Designing an antibody Fv against a Pantoea LuxR-type protein

A lone tyrosine stands among arginines and lysines at a mostly helical site on the target, an HTH luxR-type domain-containing protein from Pantoea.

Target sequence: MLRVIGKHGENVFLTDKEIAVIGFYMTGMKLQQIACRTGMDVLKIRYHKRRVMRKLGVKNNKELILWFIANRPSFSLEEREG

Starting antibody Fv: VH: QVQLQESGPGLVKPSETLSLTCTVSGFFDDDDTYHWVRQAPGKGLEWLGVILSDGTPHYNTPFTSRLTISVDTSKNQFSLKLSSVTAADTAVYYCARRDQDDNMHWGQGTLVTVSS VL: EIVLTQSPDFQSVTPKEKVTITCRASQSVDDELHWYQQKPDQSPKLLIKHASTLLSGIPSRFSGSGSGTDFTLTINSLEAEDAATYYCQQGLGSLQTFGQGTKLEIK

Backbone model:
Amino acid sequence: MLRVIGKHGENVFLTDKEIAVIGFYMTGMKLQQIACRTGMDVLKIRYHKRRVMRKLGVKNNKELILWFIANRPSFSLEEREG
Amino acid sequence: QVQLQESGPGLVKPSETLSLTCTVSGFFDDDDTYHWVRQAPGKGLEWLGVILSDGTPHYNTPFTSRLTISVDTSKNQFSLKLSSVTAADTAVYYCARRDQDDNMHWGQGTLVTVSS
Amino acid sequence: EIVLTQSPDFQSVTPKEKVTITCRASQSVDDELHWYQQKPDQSPKLLIKHASTLLSGIPSRFSGSGSGTDFTLTINSLEAEDAATYYCQQGLGSLQTFGQGTKLEIK
Repeated sequence: MLRVIGKHGENVFLTDKEIAVIGFYMTGMKLQQIACRTGMDVLKIRYHKRRVMRKLGVKNNKELILWFIANRPSFSLEEREG
Repeated sequence: QVQLQESGPGLVKPSETLSLTCTVSGFFDDDDTYHWVRQAPGKGLEWLGVILSDGTPHYNTPFTSRLTISVDTSKNQFSLKLSSVTAADTAVYYCARRDQDDNMHWGQGTLVTVSS
Repeated sequence: EIVLTQSPDFQSVTPKEKVTITCRASQSVDDELHWYQQKPDQSPKLLIKHASTLLSGIPSRFSGSGSGTDFTLTINSLEAEDAATYYCQQGLGSLQTFGQGTKLEIK
């Protein structure tokens, strides 16, 4: 579980699955590739991504990418991948 | 804004394949999901399945052996084929799009009657 | 598979009264529960997403609550135009399901 700051300054919690999905997404993977890598159903990948976006208050992929860039020190793909 | 339109034959003979196409105005978004839902006369809504723009489908369990959903992003279309139909498959068939805000946009629906 | 059970199946209601419709999920769907309105010969219309978020353009007399397995749609001060069939729908995981529906009529 990771605590981060949402787009509008709120504290939010991300689950380990949410962190993994966003981490892979930001490396340029399509949802199907994330599903193959993680063994998760592609619809569950979409569920986790949409849930992160809703928690963070971002409305689209552009806002999500901008949020990720601003919060990159809170994420380490090497630290979250196990 | 977003418009969906079902098209296909309104009458299908028993044991044959029901085939419908949904045309989506605008572009297929990689994050959206595209659904087929049906409603038999006087009955409730029944979710049939969903497809993503990459062609990955998921089907409601009773339909896994008879249902194929496919997508053609170059034509902004997704399609339904339901094989071996019976009178129980008579229904209004809806296509729908769930966008990245989880809003649901529905087509008008098309009645398909299974009859000799 | 997640089963959604609505209650009641049918209700005849006097205008201006409060209406409560429930939806129970066979296992937790978190807040991934949505409410639709369907009038005769029309496509379903999304009213509420994520249990309690009212869509733009929907009258404020509609509200939703609940999480996990027990959800409620409330219509405060029913209007004649609210006569319709209402469905809950879950969007968690691979399978999507609808409740069996609740038909509201005006007395």

All structures and binding effects here are computed, not measured. Binder residues carry H: (heavy chain) or L: (light chain), target residues have no prefix, and numbering runs sequentially along each chain.

At the start, the light chain rests against that tyrosine, Tyr47, and pairs acidic side chains with Arg54. The heavy chain covers Val42, Leu43 and Arg46 and forms salt bridges with Lys49 and Arg50.

Trial 1. Q: What does H:p.Thr33Leu in CDR-H1 do to the starting design? A: It gives a better predicted binder, which becomes the current lead. Threonine touches Arg46, whereas leucine reaches Leu43 as well, and CDR-H3 gains contacts with Lys59 and Asn61. A longer, nonpolar side chain probably suits the surface formed by Leu43 and the hydrocarbon stem of Arg46.

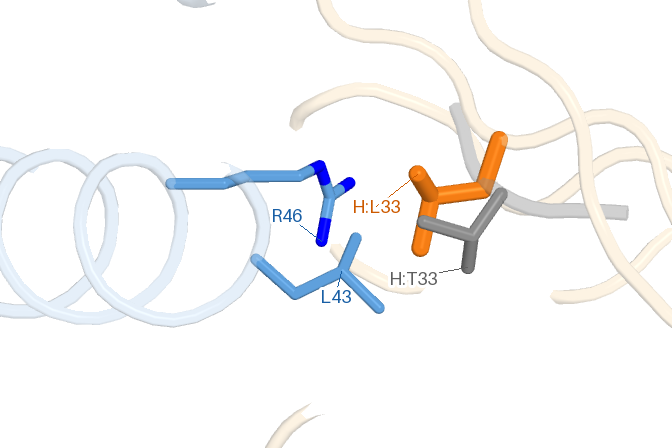
H:p.Thr33Leu beside Leu43 and Arg46, with the old side chain gray, the new one orange and target residues blue. Each close-up shows one of several predicted models, with close polar atoms joined by dashes; the text goes by what most predictions agree on, which may be fewer bonds.

Trial 2. Q: How does H:p.Thr56Phe/H:p.Asp102Trp fare? A: Predicted binding is far weaker, so the current lead stays. H:Thr56 in CDR-H2 lies against Gln32, and H:Asp102 in CDR-H3 forms salt bridges with Arg46 and Arg50. The variant cannot be placed reliably on the target, leaving lost charge and added aromatic bulk as possible causes.

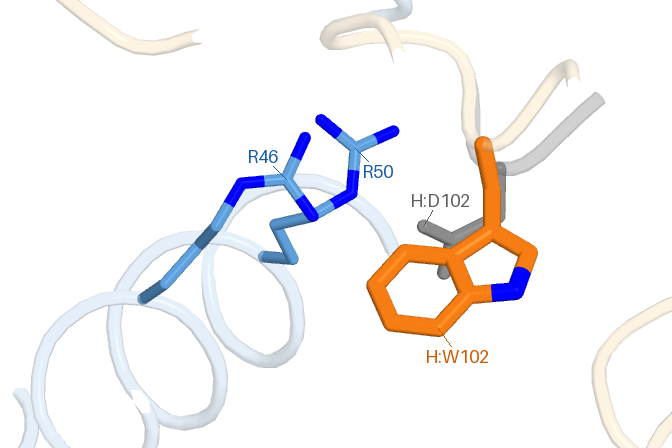
H:p.Asp102Trp with Arg46 and Arg50.

Trial 3. Q: What follows from H:p.Asp31Asn/L:p.Ser94Asp? A: The modelled interaction gets weaker, and the pair is dropped. In CDR-H1, neutral asparagine keeps a backbone hydrogen bond to Arg46 but loses the Lys49 salt bridge and the Asn61 hydrogen bond. In CDR-L3, the new aspartate trades serine's hydrogen bond to Asp41 for salt bridges with Arg46 and Arg50. The binder shifts, and the new charge pairs apparently fail to compensate.

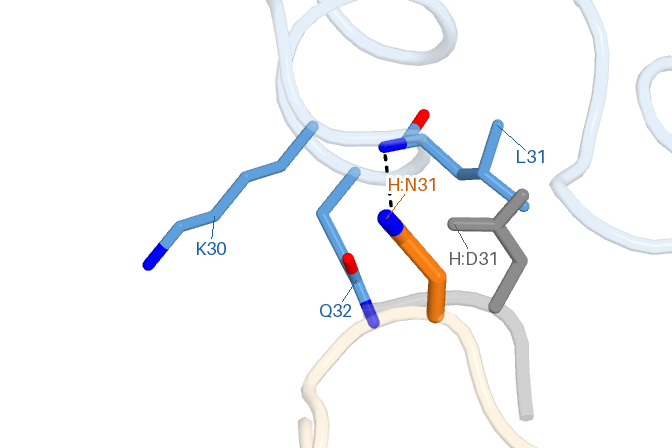
H:p.Asp31Asn with Lys30, Leu31 and Gln32, the old binder overlaid on the new pose.

Trial 4. Q: What is the effect of L:p.Glu32Asp in CDR-L1? A: The mutation is predicted to be tolerated, with no clear gain, and is not kept. The shorter acid still touches Tyr47 but no longer pairs with Arg54. H:Asp102 picks up that arginine, which may offset the loss.

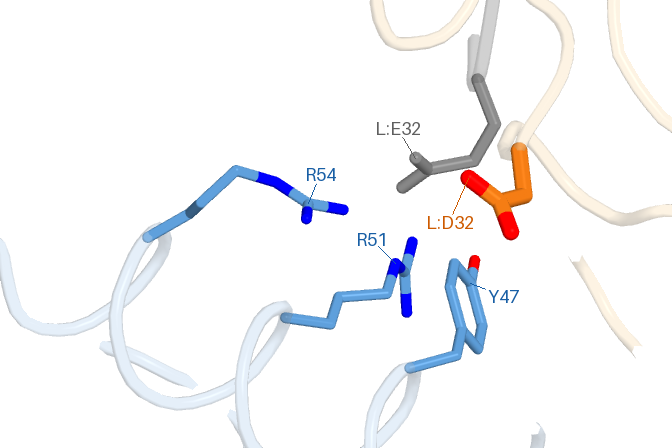
L:p.Glu32Asp with Tyr47, Arg51 and Arg54.

Trial 5. Q: How does H:p.Asp54His/L:p.Glu32Trp compare with the current lead? A: It underperforms in silico and is set aside. Histidine in CDR-H2 touches Gln32, as aspartate does. Tryptophan spreads over Arg46, Tyr47 and Arg50 but cannot keep glutamate's salt bridge to Arg54. The binder moves, and H:Asp31 loses Lys49 and Asn61, suggesting that the broader packing comes at the expense of polar contacts.

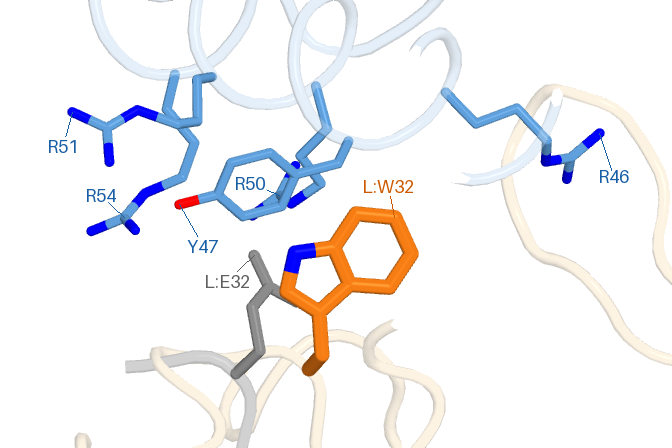
L:p.Glu32Trp with Arg46, Tyr47, Arg50, Arg51 and Arg54.

Trial 6. Q: What comes of H:p.Thr56Ile/H:p.Asp101Glu? A: Predicted binding is about the same, and the current lead stays. Isoleucine only grazes Gln32, which threonine contacts more fully. In CDR-H3, glutamate preserves both aspartate's charge and its contact with Lys59, so the chemistry there changes little.

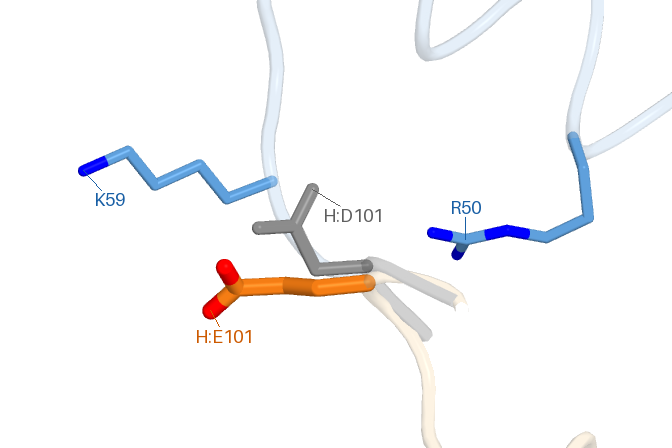
H:p.Asp101Glu with Arg50 and Lys59.

Trial 7. Q: What happens with H:p.Leu33Gln/H:p.Asp102Trp? A: This is a far poorer predicted binder and is discarded. Polar glutamine replaces the leucine lying against Leu43 and Arg46, while tryptophan removes the acid paired with Arg46 and Arg50. No dependable complex emerges. The shared mutation with trial 2 casts suspicion on H:p.Asp102Trp, though neither trial isolates it.

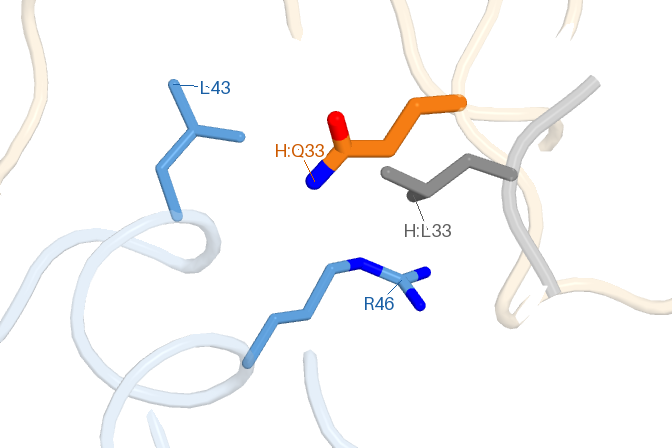
H:p.Leu33Gln with Leu43 and Arg46.

Trial 8. Q: How does H:p.Asp31Glu/H:p.Leu52Asp/H:p.Arg98Gln/L:p.Leu92Lys fare? A: It outperforms the current lead in silico and replaces it. The longer H:Glu31 keeps Lys49 and Asn61 and adds a salt bridge to Arg46. In CDR-H2, H:Asp52 replaces a loosely touching leucine and also pairs with Arg46, as H:Asp54 now does, while H:Leu33 loses its close packing. H:Gln98 removes a positive charge near the target's arginines but makes little contact, and L:Lys92 lies against Tyr47 as leucine does. Gathering acids around Arg46 is a plausible explanation, although no single mutation can be credited.

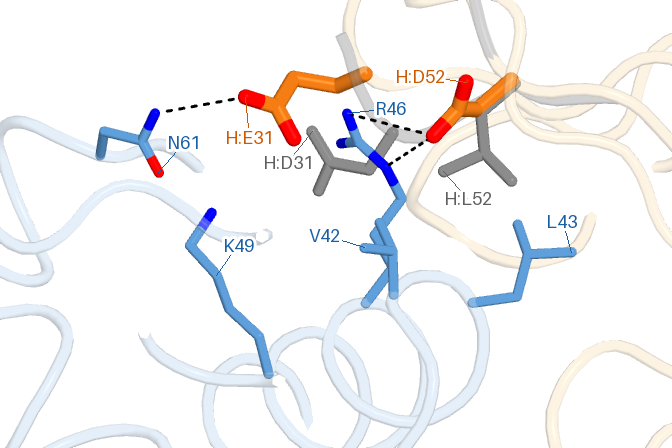
H:p.Asp31Glu/H:p.Leu52Asp with Leu43, Arg46, Lys49 and Asn61, the old binder overlaid on the new pose.

Trial 9. Q: What does H:p.Thr56Asn/H:p.His58Ala do in CDR-H2? A: The modelled interaction gets stronger, and both mutations join the current lead. Asparagine settles against Val42, which threonine only brushes. Alanine, like histidine, scarcely reaches Leu43. Removing the ring may give the loop room to settle, but the contacts do not separate the two effects.

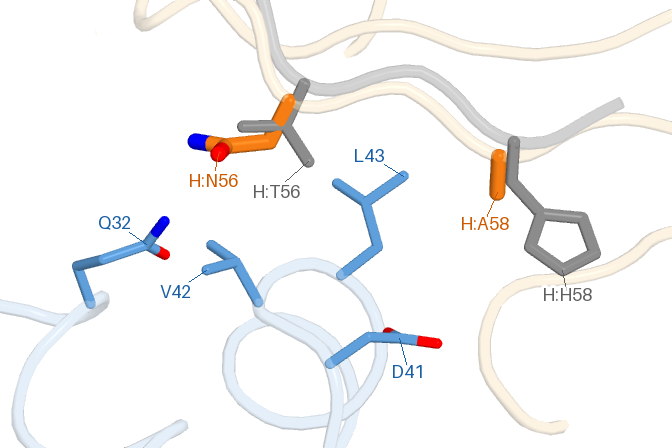
H:p.Thr56Asn/H:p.His58Ala with Gln32, Asp41, Val42 and Leu43.

Trial 10. Q: What follows from H:p.Pro57Leu/H:p.Asp99Asn? A: Predicted binding hardly changes, and neither mutation is kept. Proline and leucine alike sit at the fringe of Leu43. In CDR-H3, asparagine loses aspartate's backbone hydrogen bond to Arg50, but neighbouring H:Gln100 gains packing against Arg50 and Met53, perhaps balancing it.

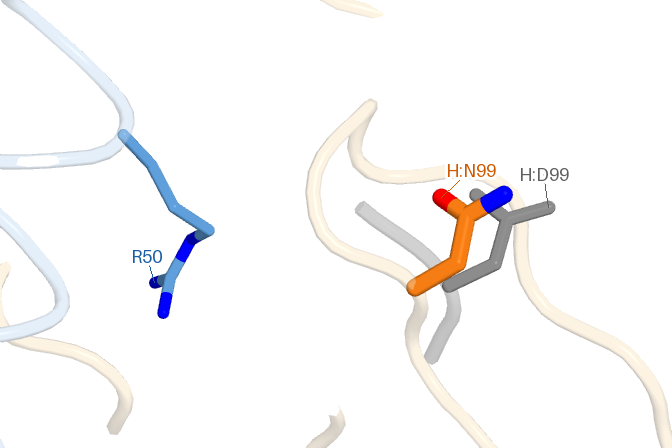
H:p.Asp99Asn with Arg50.

Trial 11. Q: What is the effect of H:p.Asp30Phe/H:p.Val50Gln/H:p.Asp52Thr/L:p.Ser94Gly? A: The combination is predicted to be damaging and is dropped. Threonine still touches Arg46 but cannot form a salt bridge, and H:Glu31 loses its own bridge to that arginine. Glycine gives up serine's packing against Leu43 and Lys44, and phenylalanine makes little contact. H:Gln50 gains a hydrogen bond to Arg46, but a neutral partner may be a poor substitute for the acids.

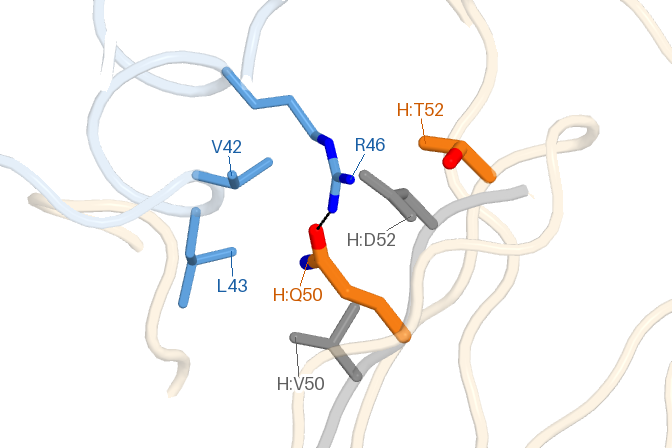
H:p.Val50Gln/H:p.Asp52Thr with Val42, Leu43 and Arg46.

Trial 12. Q: What does H:p.Leu33Lys do on its own? A: It makes a poorer predicted binder, so leucine stays. In the current lead, leucine only skims Leu43, Arg46 and Arg50, and lysine only skims Leu43, so direct contacts explain little. Placing a positive charge near those arginines is the likely cost.

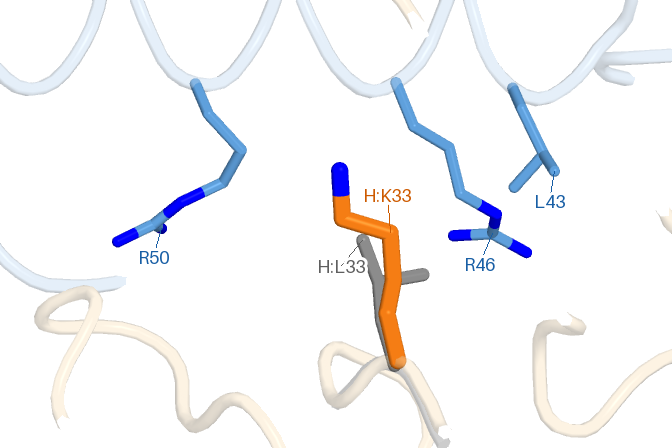
H:p.Leu33Lys with Leu43, Arg46 and Arg50.

Trial 13. Q: How does H:p.Asp30Tyr/H:p.Asn56Ala/L:p.Asp31Trp/L:p.His50Tyr fare? A: Predicted binding is much weaker, and the current lead stays. The mutations replace the asparagine on Val42, the CDR-L1 aspartate paired with Arg51 and Arg54, the CDR-L2 histidine on Arg54, and an acid near Arg46. Exchanging acids for large rings may suit this basic surface badly, but without a trustworthy structure the cause remains open.

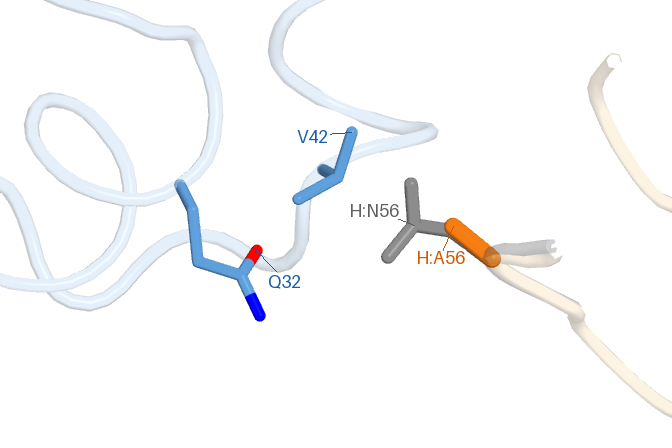
H:p.Asn56Ala with Gln32 and Val42, the variant overlaid on the earlier design's pose.

Trial 14. Q: What comes of H:p.Ala58Ile/L:p.Asp31Thr? A: The modelled interaction gets far weaker, and the pair is rejected. Isoleucine presses against Asp41 and Leu43, where alanine makes almost no contact. Threonine hydrogen-bonds to Arg54 in place of aspartate's salt bridges with Arg51 and Arg54. The binder shifts, taking H:Glu31 away from Arg46, Lys49 and Arg50. That displacement probably matters, and either mutation could cause it.

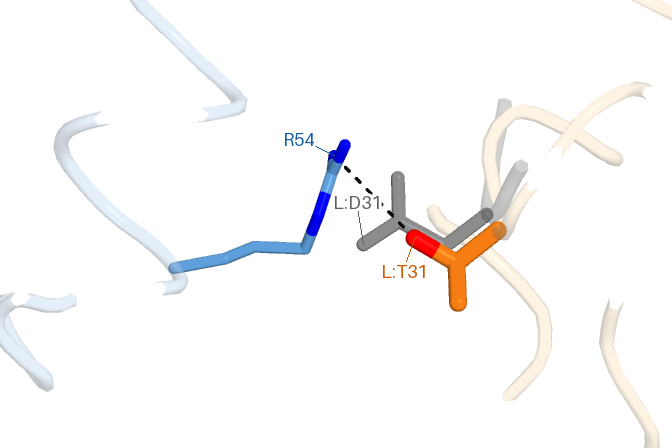
L:p.Asp31Thr with Arg54, the old binder overlaid on the new pose.

Trial 15. Q: What happens with H:p.Glu31Arg/H:p.Val50Thr/H:p.Gln100Arg/L:p.Asp31Arg? A: It underperforms severely in silico and is discarded. H:Arg31 keeps the backbone hydrogen bond to Arg50 but loses Arg46, Lys49 and Asn61, while L:Arg31 lets go of Arg51 and Arg54. H:Thr50 meets Leu43, and H:Arg100 stays peripheral. Repulsion between the added arginines and the positive site is the likely reason.

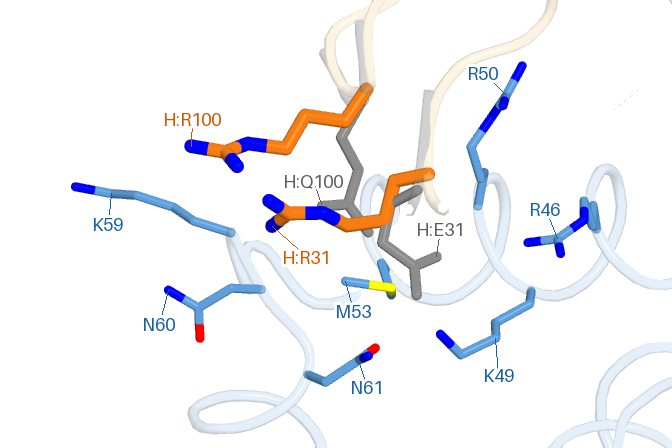
H:p.Glu31Arg/H:p.Gln100Arg with Arg46, Lys49, Arg50, Lys59 and Asn61.

Trial 16. Q: How does H:p.Pro57Gln/L:p.Asp31Gln compare with the current lead? A: The pair is predicted to be tolerated, with no clear change, and is not adopted. H:Gln57 stays at the edge of Leu43. L:Gln31 loses the salt bridges to Arg51 and Arg54 and finds no lasting partner, while H:Asn56 and H:Gln100 gain packing on Leu43 and Met53, respectively. Those bridges therefore seem dispensable, and their loss alone is unlikely to explain trial 14.

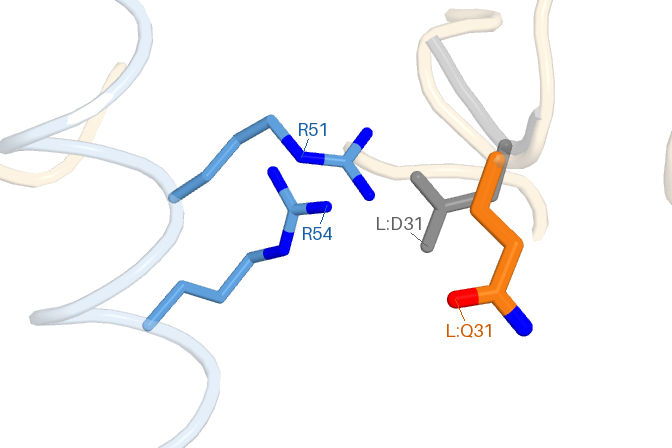
L:p.Asp31Gln with Arg51 and Arg54.

The best design overall comes from trial 9 and also carries the mutations of trials 1 and 8. It is a far better predicted binder than the start, with a confidently modelled interface.

Final design: VH: QVQLQESGPGLVKPSETLSLTCTVSGFFDDEDLYHWVRQAPGKGLEWLGVIDSDGNPAYNTPFTSRLTISVDTSKNQFSLKLSSVTAADTAVYYCARQDQDDNMHWGQGTLVTVSS VL: EIVLTQSPDFQSVTPKEKVTITCRASQSVDDELHWYQQKPDQSPKLLIKHASTLLSGIPSRFSGSGSGTDFTLTINSLEAEDAATYYCQQGKGSLQTFGQGTKLEIK

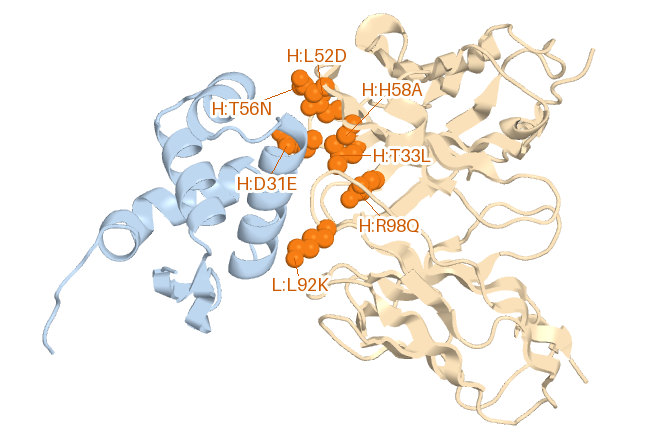
The final complex, with the target pale blue, the binder pale orange and side chains that differ from the start as orange spheres.

For this target, the predictions favor well-placed acids facing the basic helix. H:Glu31 links Arg46, Lys49 and Asn61, H:Asp52 and H:Asp54 converge on Arg46, and H:Asp102 pairs with Arg50. L:Glu32 lies against Tyr47 and pairs with Arg51 and Arg54. Aspartate is tolerated in its place, and neighbouring L:Asp31 can give way to glutamine.

Around Val42 and Leu43, the predictions favor uncharged side chains: nonpolar H:Leu33, compact H:Asn56 together with small H:Ala58, and L:Ser94. They disfavor a positive charge at heavy-chain position 33 and, on the less certain evidence of combined mutations, arginines facing the basic helix, loss of the acids around Arg46 and Lys49, and bulky aromatics in place of salt-bridging acids.